Antibody recognition of an anti-sigma factor antagonist

A phenylalanine, set in a loop between a glycine and a methionine, marks this site on the anti-sigma factor antagonist from an Oscillospiraceae bacterium. Aspartates and histidines lie to one side of it and leucine-bearing helices to the other. The binder was an antibody Fv, with heavy (HC) and light (LC) chains each numbered sequentially. All structures and outcomes here are model predictions, untested by experiment.

Target sequence: MKMQKDVTFSENEKTLIAYIKCDIDHHTARRMREKIDSELFLKKPQLLIIDFSDVGFMDSSGLGLILGRVERATALRASVRVVGLSPTLMKLVRLAGIERVPNLSVSK

Starting Fv: VH: EVQLVESGGGLVQPGGSLRLSCAASGFTFSSRSMTWVRQAPGKGLEWVSVILASGYTYYADSVKGRFTISRHNSKNTLFLQMNSLRAEDTAVYYCARGGQIGEFDVWGQGTTVTVSS VL: DIQMTQSPSSLSASVGDRVTITCRASQSVLFFLNWYQQKPGKAPKLLIFATNFLETGAPSRFSGSGSGTDFTLTISSLQPEDFATYYCQQSLEGSLLTFGQGTKLEIK

Predicted starting complex, target first:
């Protein structure tokens, strides 16, 4: 049986967009982390966008996914933007204080 | 209009097996995590197992290796196969639908499992 | 394992009273904390999710607060239909969910 896709990508000159396509738990977050880091290394964008529009479920692994990508992107001289959060997920991200982390913006 | 209906409970001897079903309606079943929660007589709620929309499954330590959660998405049905049953598995078993951060936003009425000699 | 401890275990109160119920986690669950009401012979019902979001259809007299390890459910003016058992539940990681032991609220 074919595994459900967890993340897909699009890019332009300087922007890489990672579209999260499944529930986020520690298993899927590990795979998403690996795929996003590989794309960051290969494409070396100026901006990584992580799009949460299709996320139906997220535990704390999703917060770690964001923070870890900020660390990785910073090392590669890229900034990070998170988009597509539902009202519930937006509130969690804001309450956790992660949008105050340097090199990260959170928008609709 | 969202409904969850459990079935398959009954009286079983220790060491026996039982399969519970949960029929779901009124929502896109395949897109939601589904959970079993049990409640022993006079006791509190105990999480048993979850199956995510991704297909990953997790179990409470007390049932790991004995219980198997599964789903049939085209039939809107959740299952719990319970093997090697023990007296402490006696409970009402609820089917619950998962929300966005692991809350249980819809519950069935429960089905009763009694494990007794 | 994350243990969830509710206080008090039982409580007697009168209609119109302000009631508070606390839930303490053995380690931080961030904001992944949910509250349920259960009446005798009935399934539990979600009241509050993500610490302080009121579930659709839940009465506005219910509110939640807290973060990390310490959480509170408040009923601003107790109604006859609020006599029930209340449970907190943490959902920090989808691999292990746990409930508090419950708080029984009885009529005085």
């Amino acid at each position: 049986m074919k595994m459900q896709k967890d993340v897909t990508f699009s890019e332009n000159e300087k922007t890489l967009i990672a579209y999260i396509k499944c529930d986020i738990d520690h298993h899927t977050a590990r795979r998403m982390r690996e795929k996003i880091d590989s794309e960051l290394f290969l494409k070396k964008p100026q901006l990584l966008i992580i799009d949460f529009s299709d996320v139906g479920f997220m535990d704390s692994s999703g917060l770690g996914l964001i923070l870890g990508r900020v660390e990785r992107a910073t090392a590669l001289r890229a900034s990070v933007r998170v988009v597509g959060l539902s009202p519930t997920l937006m509130k969690l991200v804001r309450l956790a204080g992660i949008e105050r982390v340097p090199n990260l913006s959170v928008s609709k | 209009e969202v409904q969850l209906v459990e079935s398959g409970g009954g009286l079983v001897q220790p060491g026996g097996s039982l399969r519970l079903s949960c029929a779901a309606s009124g929502f896109t079943f395949s897109s939601r995590s589904m959970t079993w929660v049990r409640q022993a007589p006079g006791k509190g709620l105990e999480w048993v197992s979850v199956i995510l929309a991704s297909g990953y499954t997790y179990y409470a330590d007390s049932v790991k290796g004995r219980f198997t959660i599964s789903r049939h998405n085209s039939k809107n049905t959740l299952f719990l196969q319970m093997n090697s049953l023990r007296a402490e598995d006696t409970a009402v078993y609820y089917c619950a639908r998962g929300g966005q951060i692991g809350e249980f936003d819809v519950w069935g009425q429960g089905t009763t499992v009694t494990v007794s000699s | 394992d994350i243990q969830m401890t509710q206080s008090p275990s039982s409580l007697s109160a009168s209609v119109g009273d302000r009631v508070t119920i606390t839930c303490r986690a053995s380690q931080s669950v961030l904001f992944f904390l949910n509250w349920y009401q259960q009446k005798p012979g009935k399934a539990p019902k979600l009241l509050i999710f993500a610490t302080n979001f009121l579930e659709t259809g839940a009465p506005s007299r219910f509110s939640g607060s807290g973060s990390g390890t310490d959480f509170t459910l408040t009923i601003s003016s107790l109604q006859p239909e609020d006599f029930a058992t209340y449970y907190c539940q943490q959902s920090l990681e989808g691999s292990l969910l746990t409930f508090g032991q419950g708080t029984k609220l009885e009529i005085k």

Each step made two mutations in the reference, the best design so far. Residues without an HC or LC label belong to the target.

The first step changed HC Ser54 to Phe and LC Glu93 to Asp. The serine had grazed Asp23 and Thr28, and the glutamate Asp59 and Ser60. Predicted binding was reduced, and the starting design remained the reference. The phenylalanine lay against Gln4 and Cys22. The aspartate hydrogen-bonded to His26 but sat near Asp59, where repulsion may have outweighed the new contacts.

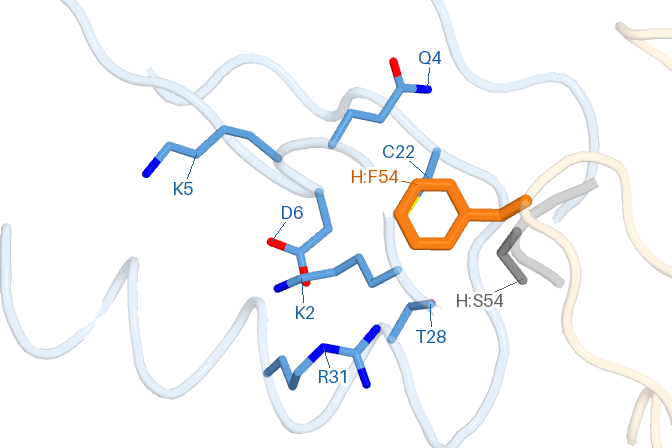
HC Ser54 to Phe near Gln4, Asp6 and Cys22, with the old side chain gray, the new one orange and target residues blue. The close-ups each come from a single predicted structure, whose polar contacts are dashed; the text goes by what most predictions agree on, which may be fewer bonds.

Next came HC Tyr56 to Arg and LC Leu30 to Gln. The tyrosine had rested on His27, Thr28 and Arg31, hydrogen-bonding to the last, while the leucine brushed Ser60 and Leu63. The pair was predicted to be advantageous and entered the reference. The arginine stayed against His27 and formed a salt bridge with Asp25. Since the glutamine remained peripheral, charge pairing was the likelier cause.

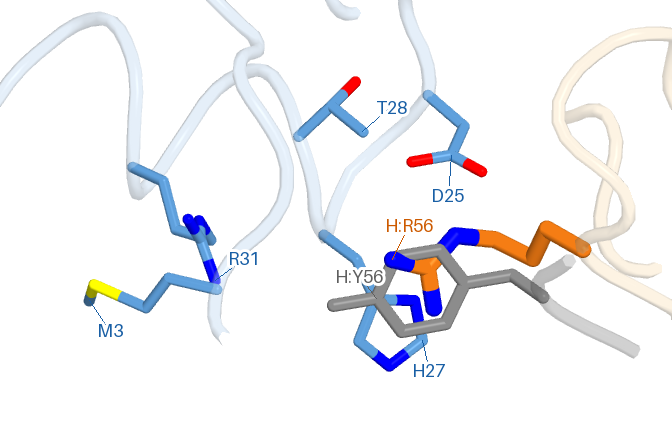
HC Tyr56 to Arg beside Asp25, His27 and Arg31.

LC Phe53 to Tyr was combined with LC Gly94 to Asn. The ring had leaned on Lys91, and the glycine backbone had hydrogen-bonded to Asp59. Predicted binding was essentially unchanged, and the reference stood. Both contacts survived, and the asparagine added packing against Phe57 and a hydrogen bond to Asp25. However, HC Arg56 and HC Tyr58 lost their bonds to Asp25, suggesting that one partner had merely replaced others.

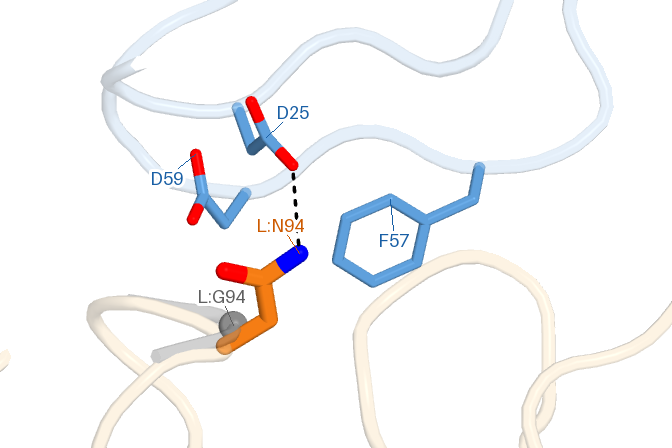
LC Gly94 to Asn among Asp25, Phe57 and Asp59.

Another step took LC Gln30 to His, at the fringe of Ser60 and Leu63, and LC Gly94 to Tyr, at the backbone link to Asp59. A large predicted loss followed, and neither was kept. No reliable binding arrangement emerged, so contacts offered no explanation, although a tyrosine may have been too bulky for the glycine's place.

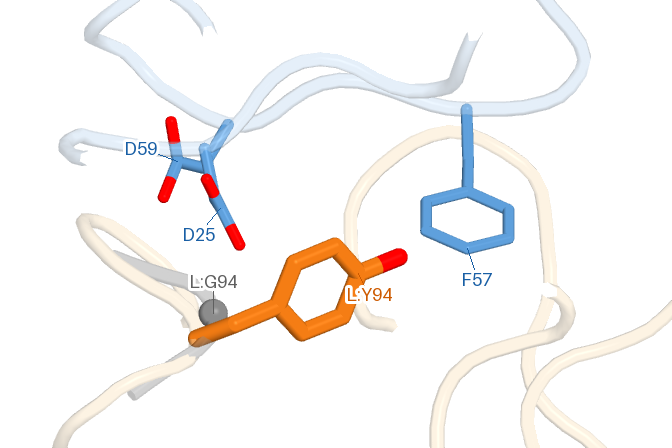
LC Gly94 to Tyr, shown with Asp25, Phe57 and Asp59.

HC Leu52 to Val and HC Gly102 to Pro altered residues that had only skimmed the target, the leucine at Asp23 and Asp25 and the glycine at Phe57. The combination was computed to be strongly unfavorable and was dropped. Both new residues pressed against Phe57, so added contact did not account for the result. Proline may have distorted the HC CDR3 loop.

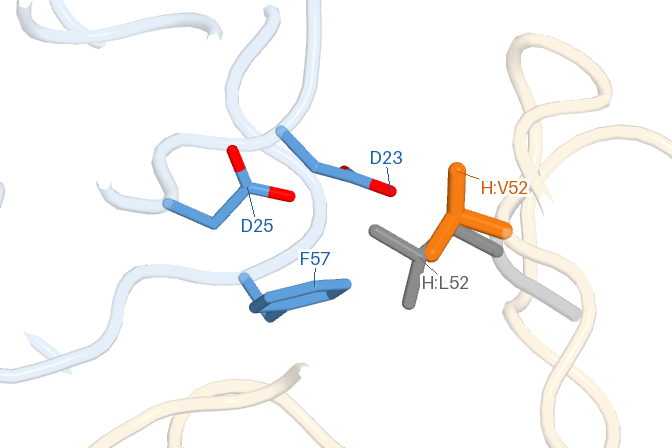
HC Leu52 to Val near Asp23, Asp25 and Phe57.

The following step changed HC Ser54 to Arg and LC Gly94 to Ala. The serine had made only glancing contact with Gln4 and Asp23, and the glycine had held Asp59 through its backbone. Predicted binding was improved, and this design became the reference. The arginine lay along Gln4 and Cys22, hydrogen-bonded to the backbones of Lys5 and Lys21, and formed a salt bridge with Asp6. Its long, cationic side chain apparently suited this cluster of oxygen atoms. The alanine kept the Asp59 bond and reached Phe57, so both mutations may have contributed.

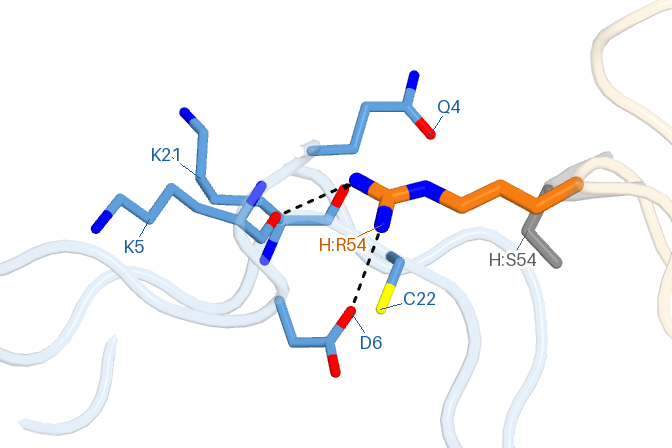
HC Ser54 to Arg among Gln4, Lys5, Asp6, Lys21 and Cys22.

LC Phe31 to Ser and LC Phe32 to Met replaced neighboring rings. The first had covered Leu95 and Ala96, and the second Asp59, Ser60, Leu63 and Leu92. This was predicted to be severely damaging, and both rings stayed. The serine no longer reached Ala96, nor the methionine Leu63, which probably left the hydrophobic patch less well buried.

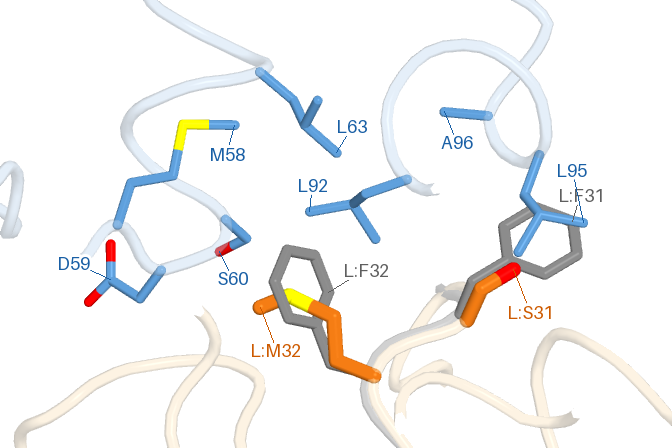
LC Phe31 to Ser and LC Phe32 to Met facing Leu63, Leu92, Leu95 and Ala96.

LC Phe32 to Met was then paired with HC Arg54 to His, replacing the ring over Ser60 and Leu63 and the arginine anchored at Asp6. Predicted binding fell sharply, leaving the reference as it was. The histidine touched Cys22, Asp23 and Thr28 but made neither the salt bridge nor the backbone bonds, and the methionine held only Asp59 and Leu92. Either deficit could have been costly.

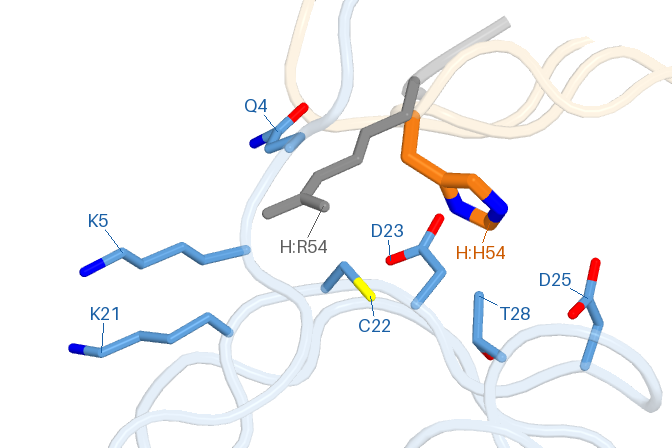
HC Arg54 to His near Cys22, Asp23 and Thr28.

HC Gly99 to Leu accompanied LC Phe53 to Glu. The glycine had lain at the edge of Gly56 and Phe57, and the ring against Lys91 and Leu95. The result was a predicted loss, and the pair was set aside. The leucine gained no firm contact. The glutamate formed a salt bridge with Lys91 but gave up Leu95, perhaps a poor trade because exposed ion pairs compete with water.

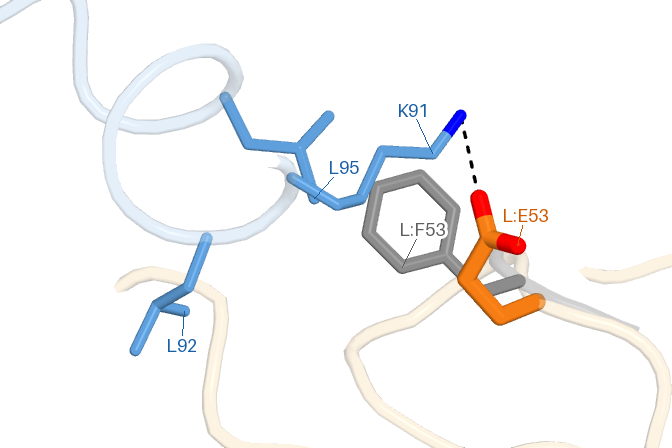
LC Phe53 to Glu beside Lys91, Leu92 and Leu95.

HC Arg56 to Tyr came with LC Ala94 to Pro. The arginine had engaged Asp25 and His27, though close to the like-charged Arg31, and the alanine had met Phe57 and Asp59. The step was computed to be highly unfavorable and was discarded. The complex could not be modelled with confidence. Tyrosine had been accommodated in the starting design, so suspicion fell on proline, which restricts the backbone and lacks an amide hydrogen.

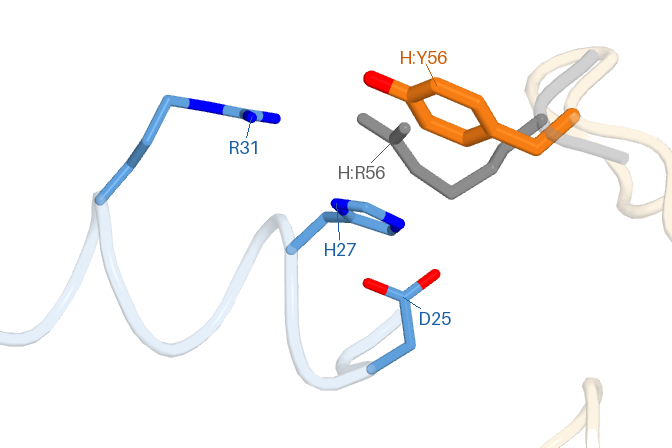
HC Arg56 to Tyr, shown with Asp25, His27 and Arg31.

HC Leu52 to Gly and HC Ile101 to Ser replaced a leucine resting on Asp25 and an isoleucine loosely bordering Phe57, Met58, Thr88, Leu89 and Leu92. Predicted binding was greatly reduced, and the reference was retained. Again the model found no dependable complex. These nonpolar side chains may have filled space or supported their loops despite modest direct contact.

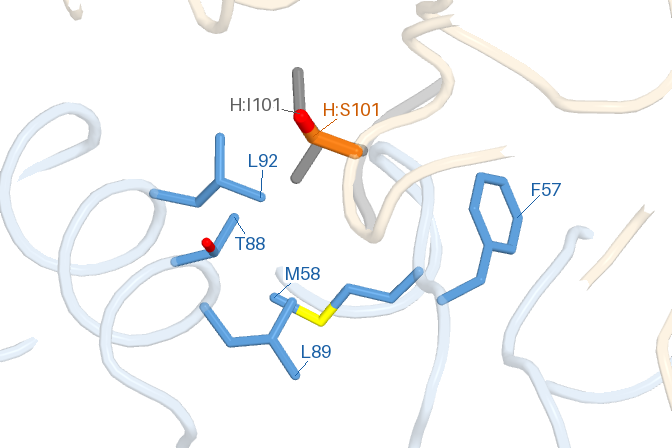
HC Ile101 to Ser, shown with Phe57, Met58, Leu89 and Leu92.

LC Phe32 to Tyr and LC Phe53 to Ile revisited the rings on Leu63 and Leu92 and on Lys91 and Leu95, respectively. The pair was predicted to be damaging and was not adopted. The tyrosine preserved the packing and added hydrogen bonds to the backbones of Asp59 and Ser60, whereas the isoleucine lost Leu95. That loss, or the cost of burying a hydroxyl, may have dominated.

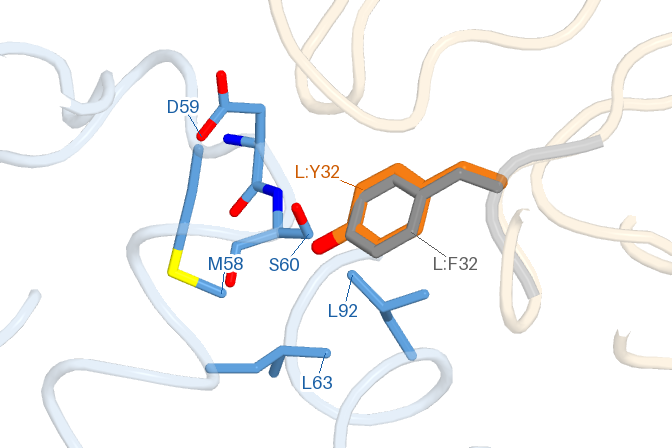
LC Phe32 to Tyr against Asp59, Ser60, Leu63 and Leu92.

HC Gly99 to Tyr and HC Gly102 to Leu enlarged two residues that had lightly touched Phe57. The predicted loss was large, so both glycines stayed. The leucine settled against Phe57, while the tyrosine scarcely met it. As with the earlier replacements of these glycines, the loop may have needed their small size or backbone freedom.

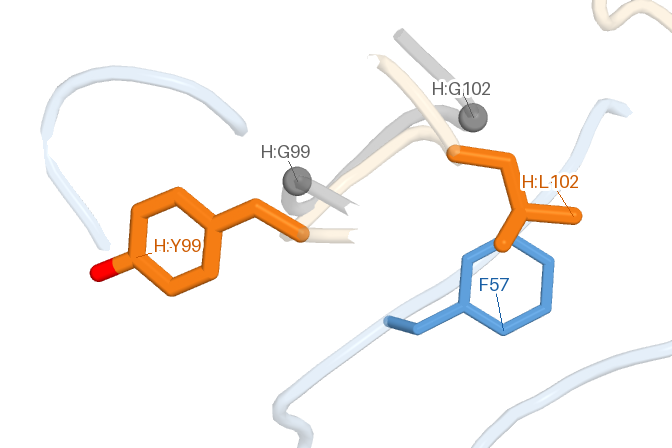
HC Gly99 to Tyr and HC Gly102 to Leu around Phe57.

LC Phe32 to Asn was tried with LC Phe49 to Asn, exchanging the ring on Leu63 and Leu92 and a framework ring on Thr88. Predicted binding dropped steeply, and neither mutation was carried forward. LC Asn32 only brushed Leu92, and LC Asn49 had no persistent partner. Short polar amides were probably unable to cover these surfaces.

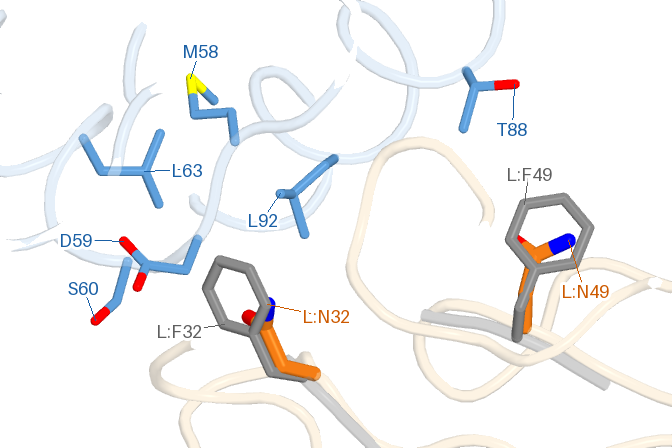
LC Phe32 to Asn and LC Phe49 to Asn, shown with Leu63, Thr88 and Leu92.

LC Phe31 to Val was joined by LC Asn52 to Met. The ring had covered Leu95 and Ala96, and the asparagine had just reached Leu95. A predicted gain made this the new reference. The valine let go of Ala96, but both new side chains packed against Leu95, and HC Ile101 closed on Leu92. A more nonpolar setting for these leucines plausibly helped. Losing Ala96 thus seemed affordable, pointing to LC Phe32 to Met as the likelier cost in the earlier pairing with LC Ser31.

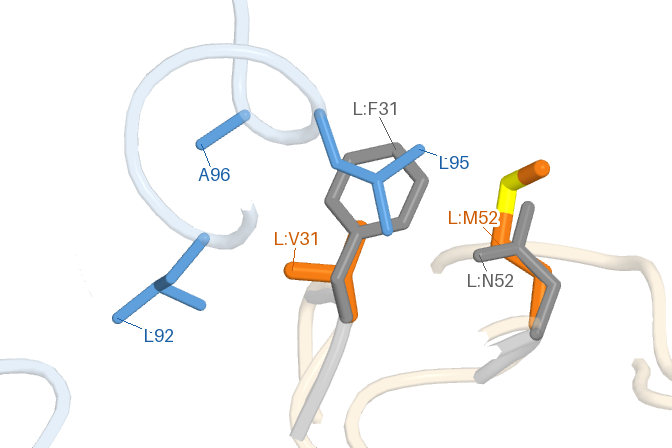
LC Phe31 to Val and LC Asn52 to Met near Leu92, Leu95 and Ala96.

This design was the best overall, with a confidently modelled interface and predicted binding far better than at the start. It carried HC Arg54 and Arg56 with LC Gln30, Val31, Met52 and Ala94.

Final Fv: VH: EVQLVESGGGLVQPGGSLRLSCAASGFTFSSRSMTWVRQAPGKGLEWVSVILARGRTYYADSVKGRFTISRHNSKNTLFLQMNSLRAEDTAVYYCARGGQIGEFDVWGQGTTVTVSS VL: DIQMTQSPSSLSASVGDRVTITCRASQSVQVFLNWYQQKPGKAPKLLIFATMFLETGAPSRFSGSGSGTDFTLTISSLQPEDFATYYCQQSLEASLLTFGQGTKLEIK

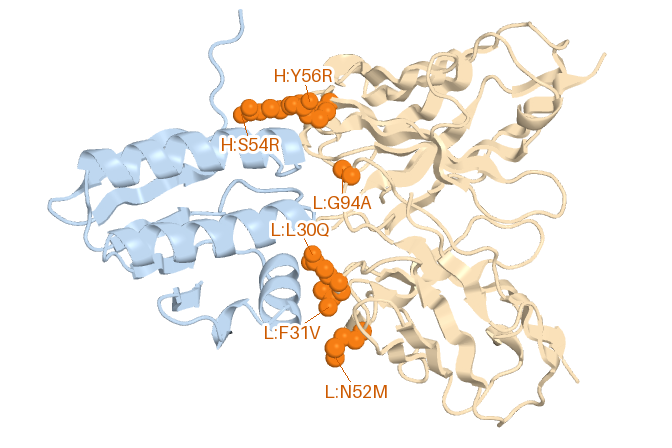
The whole final complex, with the target pale blue, the binder pale orange and side chains that differ from the start as orange spheres.

With the caution that no mutation was tested alone, the predictions favor a binder that is cationic on one side and hydrophobic on the other. Arginines at HC 54 and 56 suit Asp6 and Asp25. The helical face favors phenylalanine at LC 32, an aromatic ring at LC 53, and nonpolar side chains at LC 31 and 52 around Leu95. The favored designs also kept HC Leu52, HC Ile101 and LC Phe49, along with HC Tyr58 at Asp25 and His27, HC Gln100 at Met58 and Ser86, and LC Leu92 at Ser60. Near Phe57, the predictions favor alanine at LC 94 and glycine at HC 99 and 102. They argue against bulky residues or proline there, against aspartate at LC 93 beside Asp59, and against trading hydrophobic cover for a new salt bridge or hydrogen bond.